The target is intraflagellar transport protein 88 homolog.

Target sequence: MTPHYANPDTESFRYYPSNIDVIEWLGAYYIETQFCEKAIQFFERATLIQPTQVKWQLMVASCYRRSGNYQKALETYKDIHRKFPENVECLRFLVRLCTDMGLNEVQEYATKLKKVEKMKEIREQVNHFAFKKLFPSLLKPFCVIKHLF

Starting antibody Fv, numbered sequentially along each chain: VH: DVQLQESGPSLVKPSQTLSLTCSVTGDTVFELFWSWIRKFPGNRLEYMGYVGFFGYEKYNPSLKSRISITRDTSKNQYYLDLNSVTTEDTATYYCANSVKSYWGQGTLVTVSA VL: DIVLTQSPATLSVTPGNSVSLSCRASQSDTTQYHWYQQKSHESPRLLIKFVNQKNSGIPSRFSGSGSGTDFTLSINSVETEDFGMYFCQQSDPSASTFGGGTKLEIK

Modelled complex:
Amino acid sequence: MTPHYANPDTESFRYYPSNIDVIEWLGAYYIETQFCEKAIQFFERATLIQPTQVKWQLMVASCYRRSGNYQKALETYKDIHRKFPENVECLRFLVRLCTDMGLNEVQEYATKLKKVEKMKEIREQVNHFAFKKLFPSLLKPFCVIKHLF
Amino acid sequence: DVQLQESGPSLVKPSQTLSLTCSVTGDTVFELFWSWIRKFPGNRLEYMGYVGFFGYEKYNPSLKSRISITRDTSKNQYYLDLNSVTTEDTATYYCANSVKSYWGQGTLVTVSA
Amino acid sequence: DIVLTQSPATLSVTPGNSVSLSCRASQSDTTQYHWYQQKSHESPRLLIKFVNQKNSGIPSRFSGSGSGTDFTLSINSVETEDFGMYFCQQSDPSASTFGGGTKLEIK
């Protein structure tokens, strides 16, 4: 059974859906229509349902950023980075936000971002090599050599 | 304000893959949903699908496995790939944001031998 | 799958008169129904979202109503700029469809 949707203008927001896909869609709607406080409530509820899914916390930070509360957005991204230090998207937003705010911390986050991006490239290369060793007849050989240089 | 612009070929041969690009300014394609819609001759609109914030794609069941919608956050673009096209895929293709308050201008794609 | 049936297919009206455009859903799964206007050689324009909420910048002569499976776009005192195609859309996250459209033309 699909969860009930509330019409934002005709309902008092009494009915909050529990389906995560519906929550994502309604959260996007609230951001795009500038109901950021309502969107935050939705994404915070989603975080309780899926606490290991970092994207819900990123959406809360996005709500603060889009509503112009840059200081709260910065605090939220820093908290996310502390919990998920290898999340590339969080680091990208920290770099962008620090740049826009003129903060010296931008260099620290930019360095961390480059490190994390490099580590992900190396891991993808290793996984490709491992797959190639297990299933050599399924792969063509030449991409790996370019990647190492 | 958000602006969307479609680009790609205007003519594609049957059995080939139709590939379109939507370039977005004023918002990031990393966040929210980004959709493709097409209008057939005769003014019928068809919602094709979207790519969402979590990397989740949703596609119109009528397009099943022949459609792919992807994004590139570094270029702030998202893409439509429609495989194995036929003349029935001739349409004007639009990109649009989540709530469809912003649409691209549309690009006519003709599928013809 | 939800089928949206719009009626009439063509509606001829004299400017200054009021009209109602109908959209009927084959089943009632959601309240996420939207209305779009499309004039010749233009992109669709969102008029009404979520049955009855006017989009930003939409004139007050446009309104939406309905429930269950029956939805209506009303245009009070049609103006010459209003002629064109009108589409309803259901935007259930599991599936999304457009109606076949109503052409509003000068009588």
């Amino acid at each position: 059974m699909t969860p009930h949707y509330a019409n934002p203008d005709t309902e008092s927001f009494r009915y909050y859906p529990s389906n995560i896909d519906v929550i994502e869609w309604l959260g996007a709607y609230y951001i795009e229509t500038q109901f950021c406080e309502k969107a935050i409530q939705f994404f915070e509820r989603a975080t309780l349902i899926q606490p290991t899914q970092v994207k819900w916390q990123l959406m809360v930070a996005s709500c603060y950023r889009r509503s112009g509360n840059y200081q709260k957005a910065l605090e939220t991204y820093k908290d996310i980075h502390r919990k998920f230090p290898e999340n590339v998207e969080c680091l990208r937003f920290l770099v962008r936000l620090c740049t826009d705010m003129g903060l010296n911390e931008v260099q620290e986050y930019a360095t961390k971002l480059k490190k994390v991006e490099k580590m992900k490239e190396i891991r993808e290369q290793v996984n490709h090599f491992a797959f190639k060793k297990l299933f050599p007849s399924l792969l063509k050989p030449f991409c790996v050599i370019k990647h190492l240089f | 304000d958000v602006q969307l612009q479609e680009s790609g070929p205007s003519l594609v041969k049957p059995s080939q893959t139709l590939s379109l690009t939507c370039s977005v300014t004023g918002d990031t394609v990393f966040e929210l949903f980004w959709s493709w819609i097409r209008k057939f001759p005769g003014n019928r609109l068809e919602y094709m699908g979207y790519v969402g914030f979590f990397g989740y794609e949703k596609y119109n069941p009528s397009l099943k496995s022949r459609i792919s919608i992807t994004r590139d956050t570094s270029k702030n673009q998202y893409y439509l790939d429609l495989n194995s096209v036929t003349t029935e895929d001739t349409a004007t293709y639009y990109c649009a944001n989540s709530v469809k308050s912003y649409w691209g201008q549309g690009t006519l794609v003709t599928v013809s031998a | 799958d939800i089928v949206l049936t719009q009626s009439p297919a063509t509606l001829s009206v004299t400017p200054g008169n009021s009209v109602s455009l109908s959209c009927r859903a084959s089943q009632s799964d959601t309240t996420q129904y939207h209305w779009y206007q499309q004039k010749s050689h233009e992109s669709p324009r969102l008029l009404i979202k979520f049955v009855n909420q006017k989009n930003s910048g939409i004139p007050s002569r446009f309104s939406g109503s309905g429930s269950g499976t029956d939805f209506t776009l009303s245009i009070n005192s049609v103006e010459t700029e209003d002629f064109g195609m009108y589409f309803c859309q259901q935007s259930d996250p599991s599936a999304s469809t457009f109606g076949g459209g109503t052409k509003l033309e000068i009588k």

All structures and binding outcomes here are computed, not measured.

In the first trial, the predicted outcome of heavy-chain E31Y and F33H with light-chain F50I is a large loss of binding. No reliable pose emerges. Originally, heavy-chain Glu31 forms salt bridges with target Arg65 and Arg66 and a hydrogen bond to Ser62, while both phenylalanines lie against target Trp25. Tyrosine lacks the negative charge, a plausible cause. The starting design is kept.

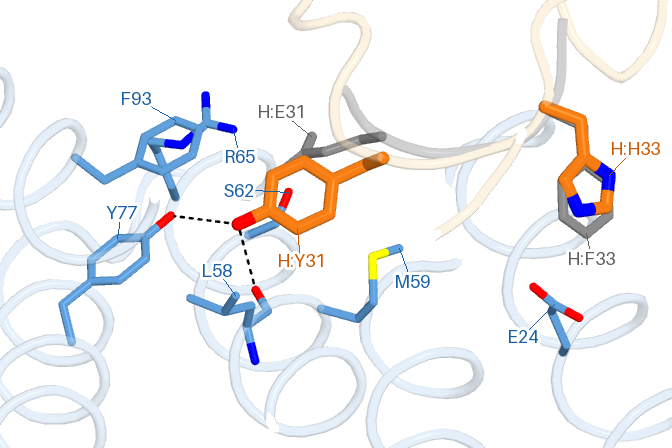
Heavy-chain E31Y and F33H near target Glu24, Ser62 and Arg65, with old side chains gray, new ones orange and target residues blue. Each close-up shows one of several predicted models, with close polar atoms joined by dashes; the text follows the consensus of the predictions, so the two can differ.

The second trial, light-chain S91L and A95L, is predicted to be beneficial. Position 91 only grazes target Trp25 before and after, and position 95 has no stable contact, so neither explains the gain directly. The pose shifts: heavy-chain Phe30 reaches target Leu58, and heavy-chain Asp27 leaves the like-charged target Glu32. This becomes the best design so far.

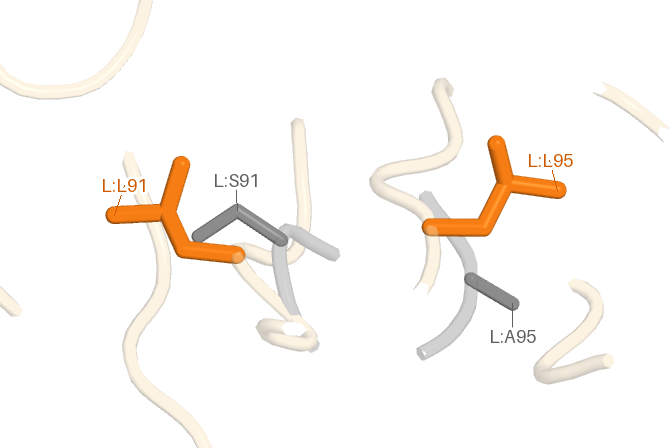
Light-chain S91L and A95L, with the old binder overlaid on the new pose and no target residue near enough to draw.

Applied to that design, heavy-chain F33A and F53Q with light-chain P93F disfavor predicted binding. In a shifted pose, heavy-chain Ala33 loses the contacts phenylalanine made with target Trp25, Ala28 and Glu32, probably because it is too short. Heavy-chain Gln53 still meets target Met59 and light-chain Phe93 adds target Val22, but the set is dropped.

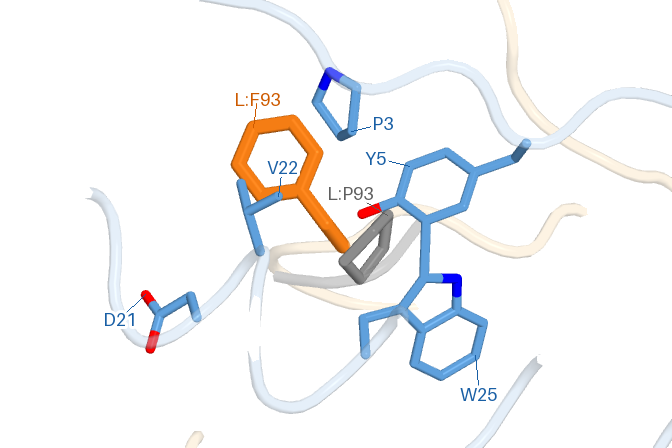
Light-chain P93F near target Tyr5, Val22 and Trp25, with the old binder overlaid on the new pose.

With heavy-chain E31V and Y56I and light-chain F50Y, recognition of the target is expected to deteriorate sharply. The complex has no dependable pose. Heavy-chain Tyr56 had only brushed target Glu24, and light-chain Phe50 had rested on target Thr33. Valine cannot pair with the target arginines, again casting suspicion on heavy-chain position 31.

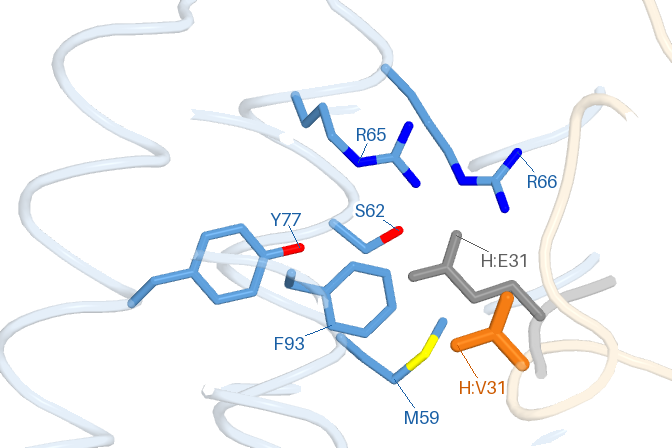
Heavy-chain E31V near target Ser62, Arg65 and Arg66.

For heavy-chain K58H with light-chain P93L, computed affinity is lower than that of the best design so far. Histidine gives up the salt bridge between heavy-chain Lys58 and target Asp21. Light-chain Leu93 trades target Trp25 for Val22 as the pose moves. Either loss could contribute.

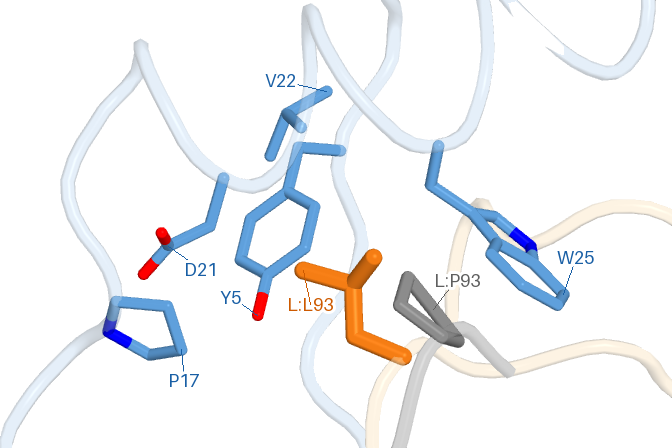
Light-chain P93L near target Tyr5, Val22 and Trp25, with the old binder overlaid on the new pose.

The modelled outcome of heavy-chain D27P, F53L and V99D is a large loss of binding. No credible pose remains. Proline removes the charge that paired Asp27 with target Arg66, and leucine replaces the ring against target Met59. Aspartate puts a negative charge where Val99 touched target Glu32, which may cause repulsion.

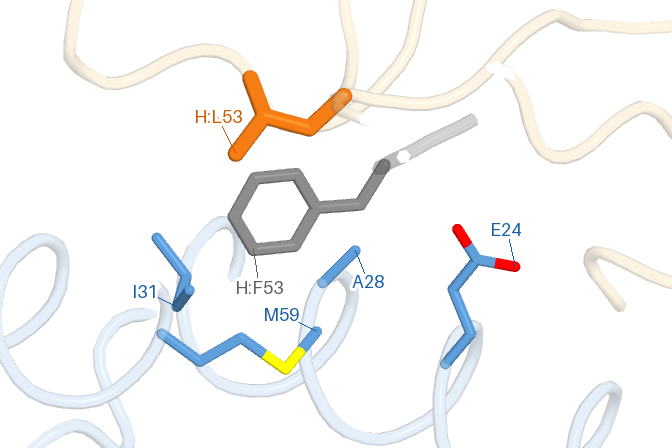
Heavy-chain F53L near target Ala28, Ile31 and Met59, with the variant overlaid on the earlier pose.

The seventh trial, heavy-chain F33Y and F53V, is predicted to be detrimental. Tyr33 gains a hydrogen bond to target Glu24 but loses Trp25 and the backbone bond to Glu32, while Val53 still touches target Met59. In this shifted pose, the new polar contact seems not to repay the lost packing.

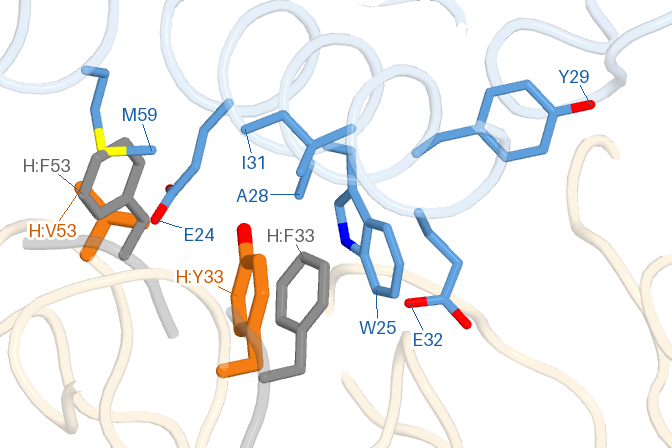
Heavy-chain F33Y and F53V near target Glu24, Trp25, Ala28 and Met59.

Heavy-chain F30N and E31T together strongly disfavor predicted binding. No trustworthy pose is found. Phe30 had covered target Leu58, Glu89 and Phe93, and Glu31 had engaged target Arg65 and Arg66. Threonine can form hydrogen bonds but is short and neutral, so polarity alone may be insufficient there.

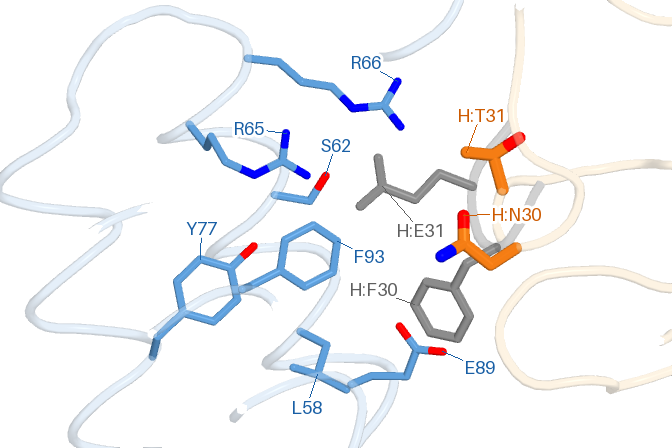
Heavy-chain F30N and E31T near target Leu58, Arg65, Arg66 and Phe93.

With heavy-chain F33I, F54A and V99L, recognition is expected to improve greatly. Ile33 retains target Trp25 and Ala28. Ala54 gives up target Lys55, Leu58 and Met59, but keeps its backbone bond to Glu24 and meets Trp56. Leu99 extends beyond target Glu32 to Tyr29 and Thr33, and adds a backbone bond to Glu32. Less bulk at 33 and 54 and more reach at 99 may let the shifted binder sit closer, though no mutation is tested alone. This becomes the best design so far.

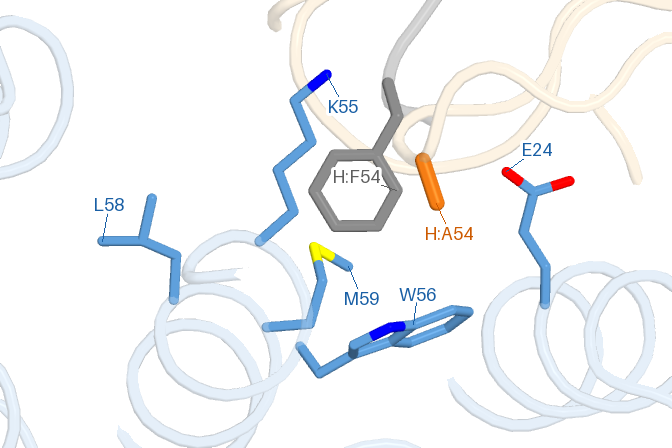
Heavy-chain F54A near target Glu24, Lys55, Trp56 and Met59.

For heavy-chain G52K and S98R with light-chain L91F, computed affinity is far lower. Heavy-chain Lys52 forms salt bridges with target Asp21 and Glu24, but heavy-chain Arg98 loses serine's hydrogen bond to target Glu32, and light-chain Phe91 loses target Tyr29. The pose shifts and heavy-chain Ile33 leaves target Trp25, suggesting that the larger side chains disturb the fit.

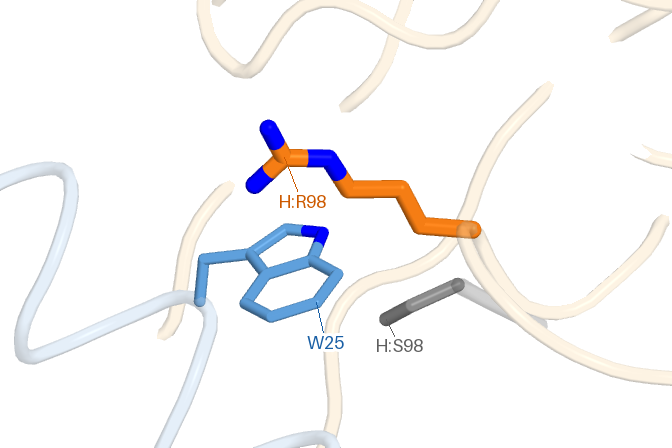
Heavy-chain S98R near target Trp25, with the old binder overlaid on the new pose.

The predicted outcome of heavy-chain E31L with light-chain L91I is a loss of binding. Heavy-chain Leu31 keeps the packing against target Met59 and Phe93 but forfeits the bonds to Ser62, Arg65 and Arg66, suggesting that packing alone is not enough. Light-chain Ile91 also loses target Tyr29.

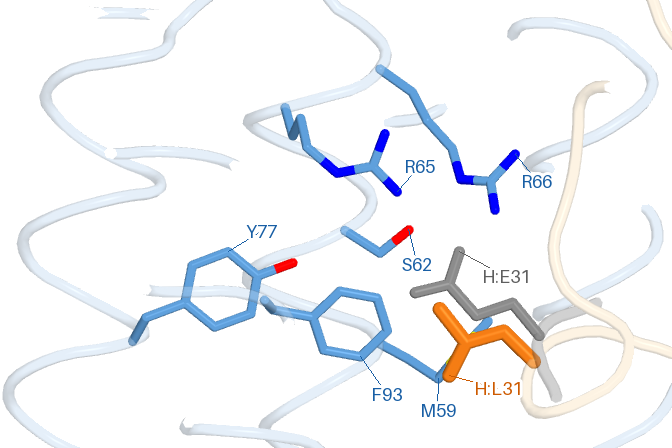
Heavy-chain E31L near target Met59, Arg65, Arg66 and Phe93.

The twelfth trial, heavy-chain E31Y and I33A with light-chain L91F, is modelled as highly detrimental. It yields no reliable pose. The mutations remove the charge facing the target arginines and alter side chains that lay against target Trp25. Each substitution has appeared in an earlier unfavorable set, and their effects cannot be separated.

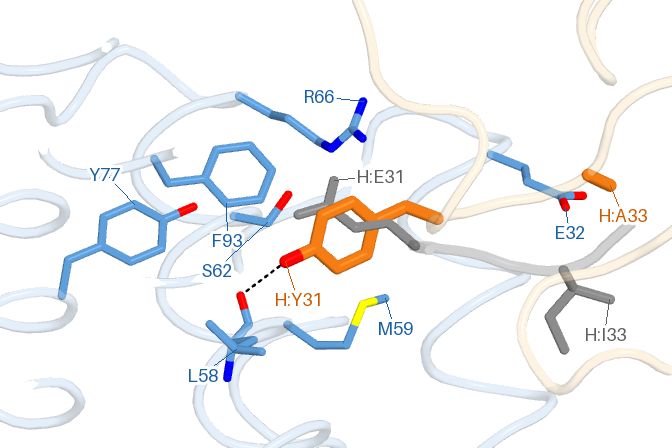
Heavy-chain E31Y and I33A near target Glu32, Ser62, Arg66 and Phe93.

Applied to the best design so far, heavy-chain F53M, Y56W and L99D strongly disfavor predicted binding. Met53 preserves phenylalanine's contacts, including target Phe43, Trp56 and Met59, although the pose shifts. Tryptophan at 56 holds only target Asp21, losing Ile20, Glu24, Gln50 and Trp56. Asp99 loses target Tyr29 and Thr33 and sits against Glu32, again a likely charge conflict.

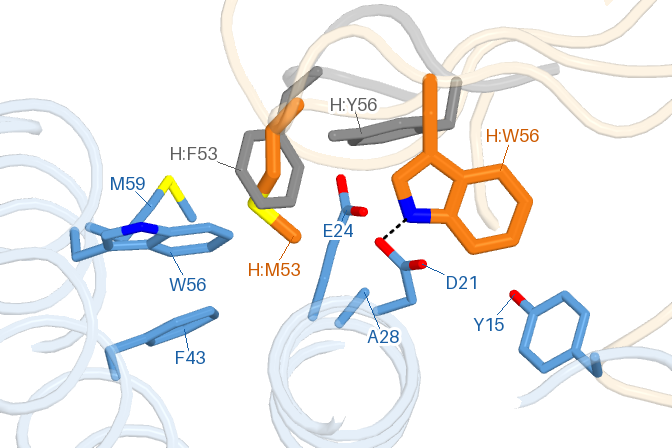
Heavy-chain F53M and Y56W near target Asp21, Glu24, Phe43 and Trp56.

With heavy-chain L32I, A54L and K58L, recognition is expected to deteriorate. Ile32 keeps target Ala28, Ile31 and Glu32 but loses Arg66, and Leu58 scarcely reaches target Asp21. Leu54 adds target Ile20 and Lys55, yet heavy-chain Phe30 and Glu31 leave target Phe93. Added bulk at 54 may displace neighboring contacts.

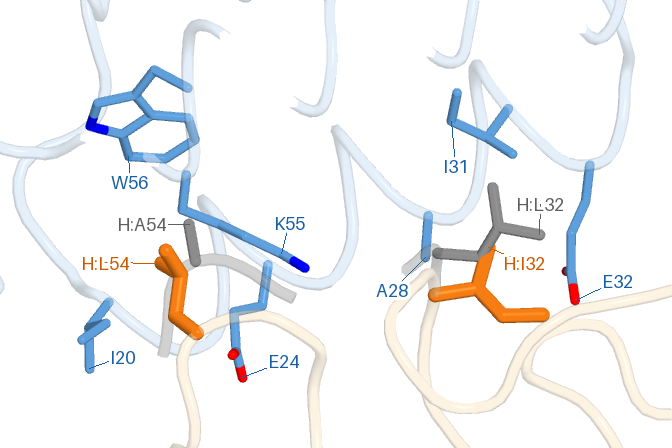
Heavy-chain L32I and A54L near target Ile20, Ala28, Ile31 and Trp56.

For heavy-chain L32N and Y56S with light-chain D29V, computed affinity is lower. Heavy-chain Asn32 retains only a glancing contact with target Ala28. Heavy-chain Ser56 hydrogen-bonds to target Asp21 and Glu24 but loses the ring's packing on Ile20 and Trp56. Light-chain position 29 makes no stable contact either way, so lost nonpolar packing is the likelier cause.

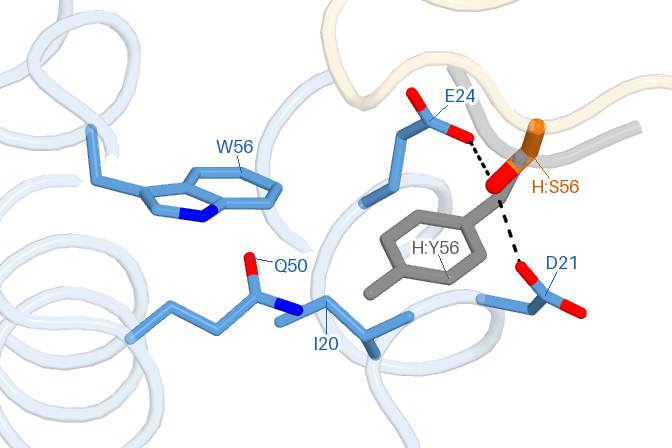
Heavy-chain Y56S near target Ile20, Asp21, Glu24, Gln50 and Trp56.

The predicted outcome of heavy-chain F30D and K58I with light-chain F50V is a gain in binding. Heavy-chain Asp30 gives up target Leu58 and Phe93, makes a backbone hydrogen bond to target Lys55 and lies near the like-charged Glu89. Heavy-chain Ile58 touches target Asp21 without a salt bridge. Light-chain Val50 exchanges target Tyr29 and Thr33 for Thr10. These contacts do not readily explain the gain. This becomes the best design so far.

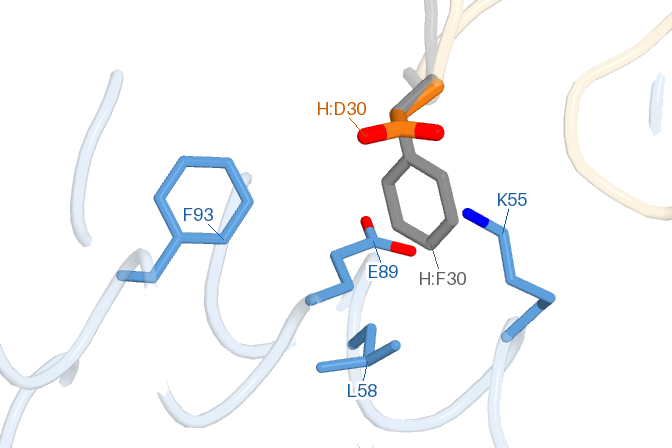
Heavy-chain F30D near target Lys55, Leu58, Glu89 and Phe93.

The next trial, heavy-chain D30N and Y50F with light-chain D92S, is predicted to be inconsequential. Heavy-chain Asn30 removes the like-charge pairing and hydrogen-bonds to target Lys55 and Glu89. Heavy-chain Phe50 stays on target Trp25, to which light-chain Ser92 gains a backbone bond. Heavy-chain Tyr56 loses target Ile20 and Gln50, perhaps offsetting these gains. The previous design is kept.

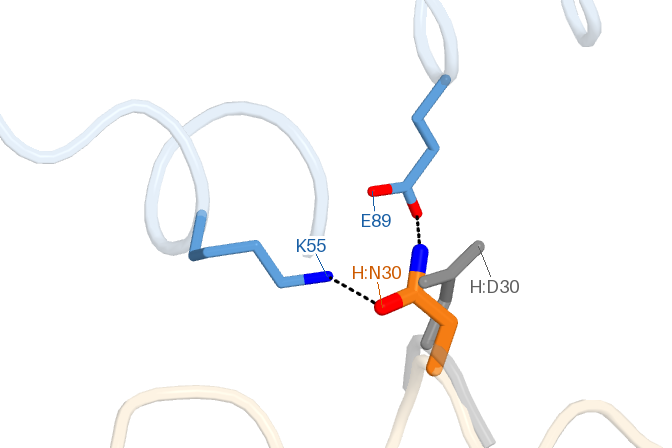
Heavy-chain D30N near target Lys55 and Glu89.

The best design overall comes from the sixteenth trial and is predicted to bind far better than the start. It carries heavy-chain F30D, F33I, F54A, K58I and V99L, and light-chain F50V, S91L and A95L.

Final sequence: VH: DVQLQESGPSLVKPSQTLSLTCSVTGDTVDELIWSWIRKFPGNRLEYMGYVGFAGYEIYNPSLKSRISITRDTSKNQYYLDLNSVTTEDTATYYCANSLKSYWGQGTLVTVSA VL: DIVLTQSPATLSVTPGNSVSLSCRASQSDTTQYHWYQQKSHESPRLLIKVVNQKNSGIPSRFSGSGSGTDFTLSINSVETEDFGMYFCQQLDPSLSTFGGGTKLEIK

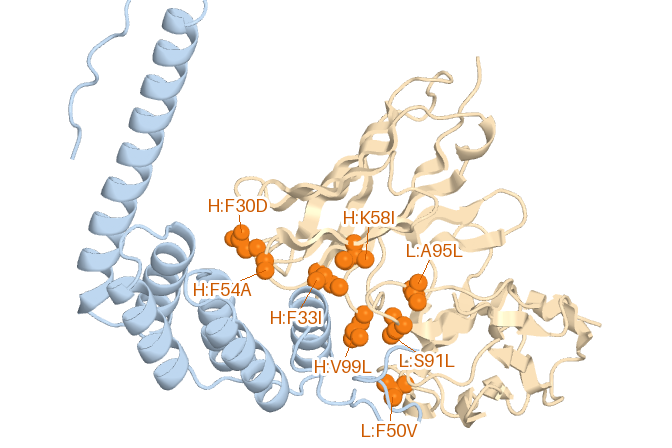
The final complex, with the target pale blue, the binder pale orange and side chains that differ from the start as orange spheres.

The predictions favor a largely heavy-chain interface on the target's helices, although every preference is inferred from combined mutations. The most consistent is glutamate at heavy-chain 31, facing target Ser62, Arg65 and Arg66, supported by heavy-chain Asp27. Around target Trp25, Ala28 and Tyr29, they favor aliphatic side chains: heavy-chain Leu32, Ile33 and Leu99, and light-chain Leu91 and Pro93. Near target Glu24 and Trp56, they favor heavy-chain Phe53 and Tyr56 with a small Ala54 between them. Heavy-chain 30 tolerates aspartate or asparagine, and heavy-chain 58 need not be charged.

On the heavy chain, the predictions argue against a neutral residue at 31, alanine at 33, an acid at 99 beside target Glu32, and long basic residues at 52 and 98 together. New hydrogen bonds or salt bridges that come at the expense of packing are also best avoided.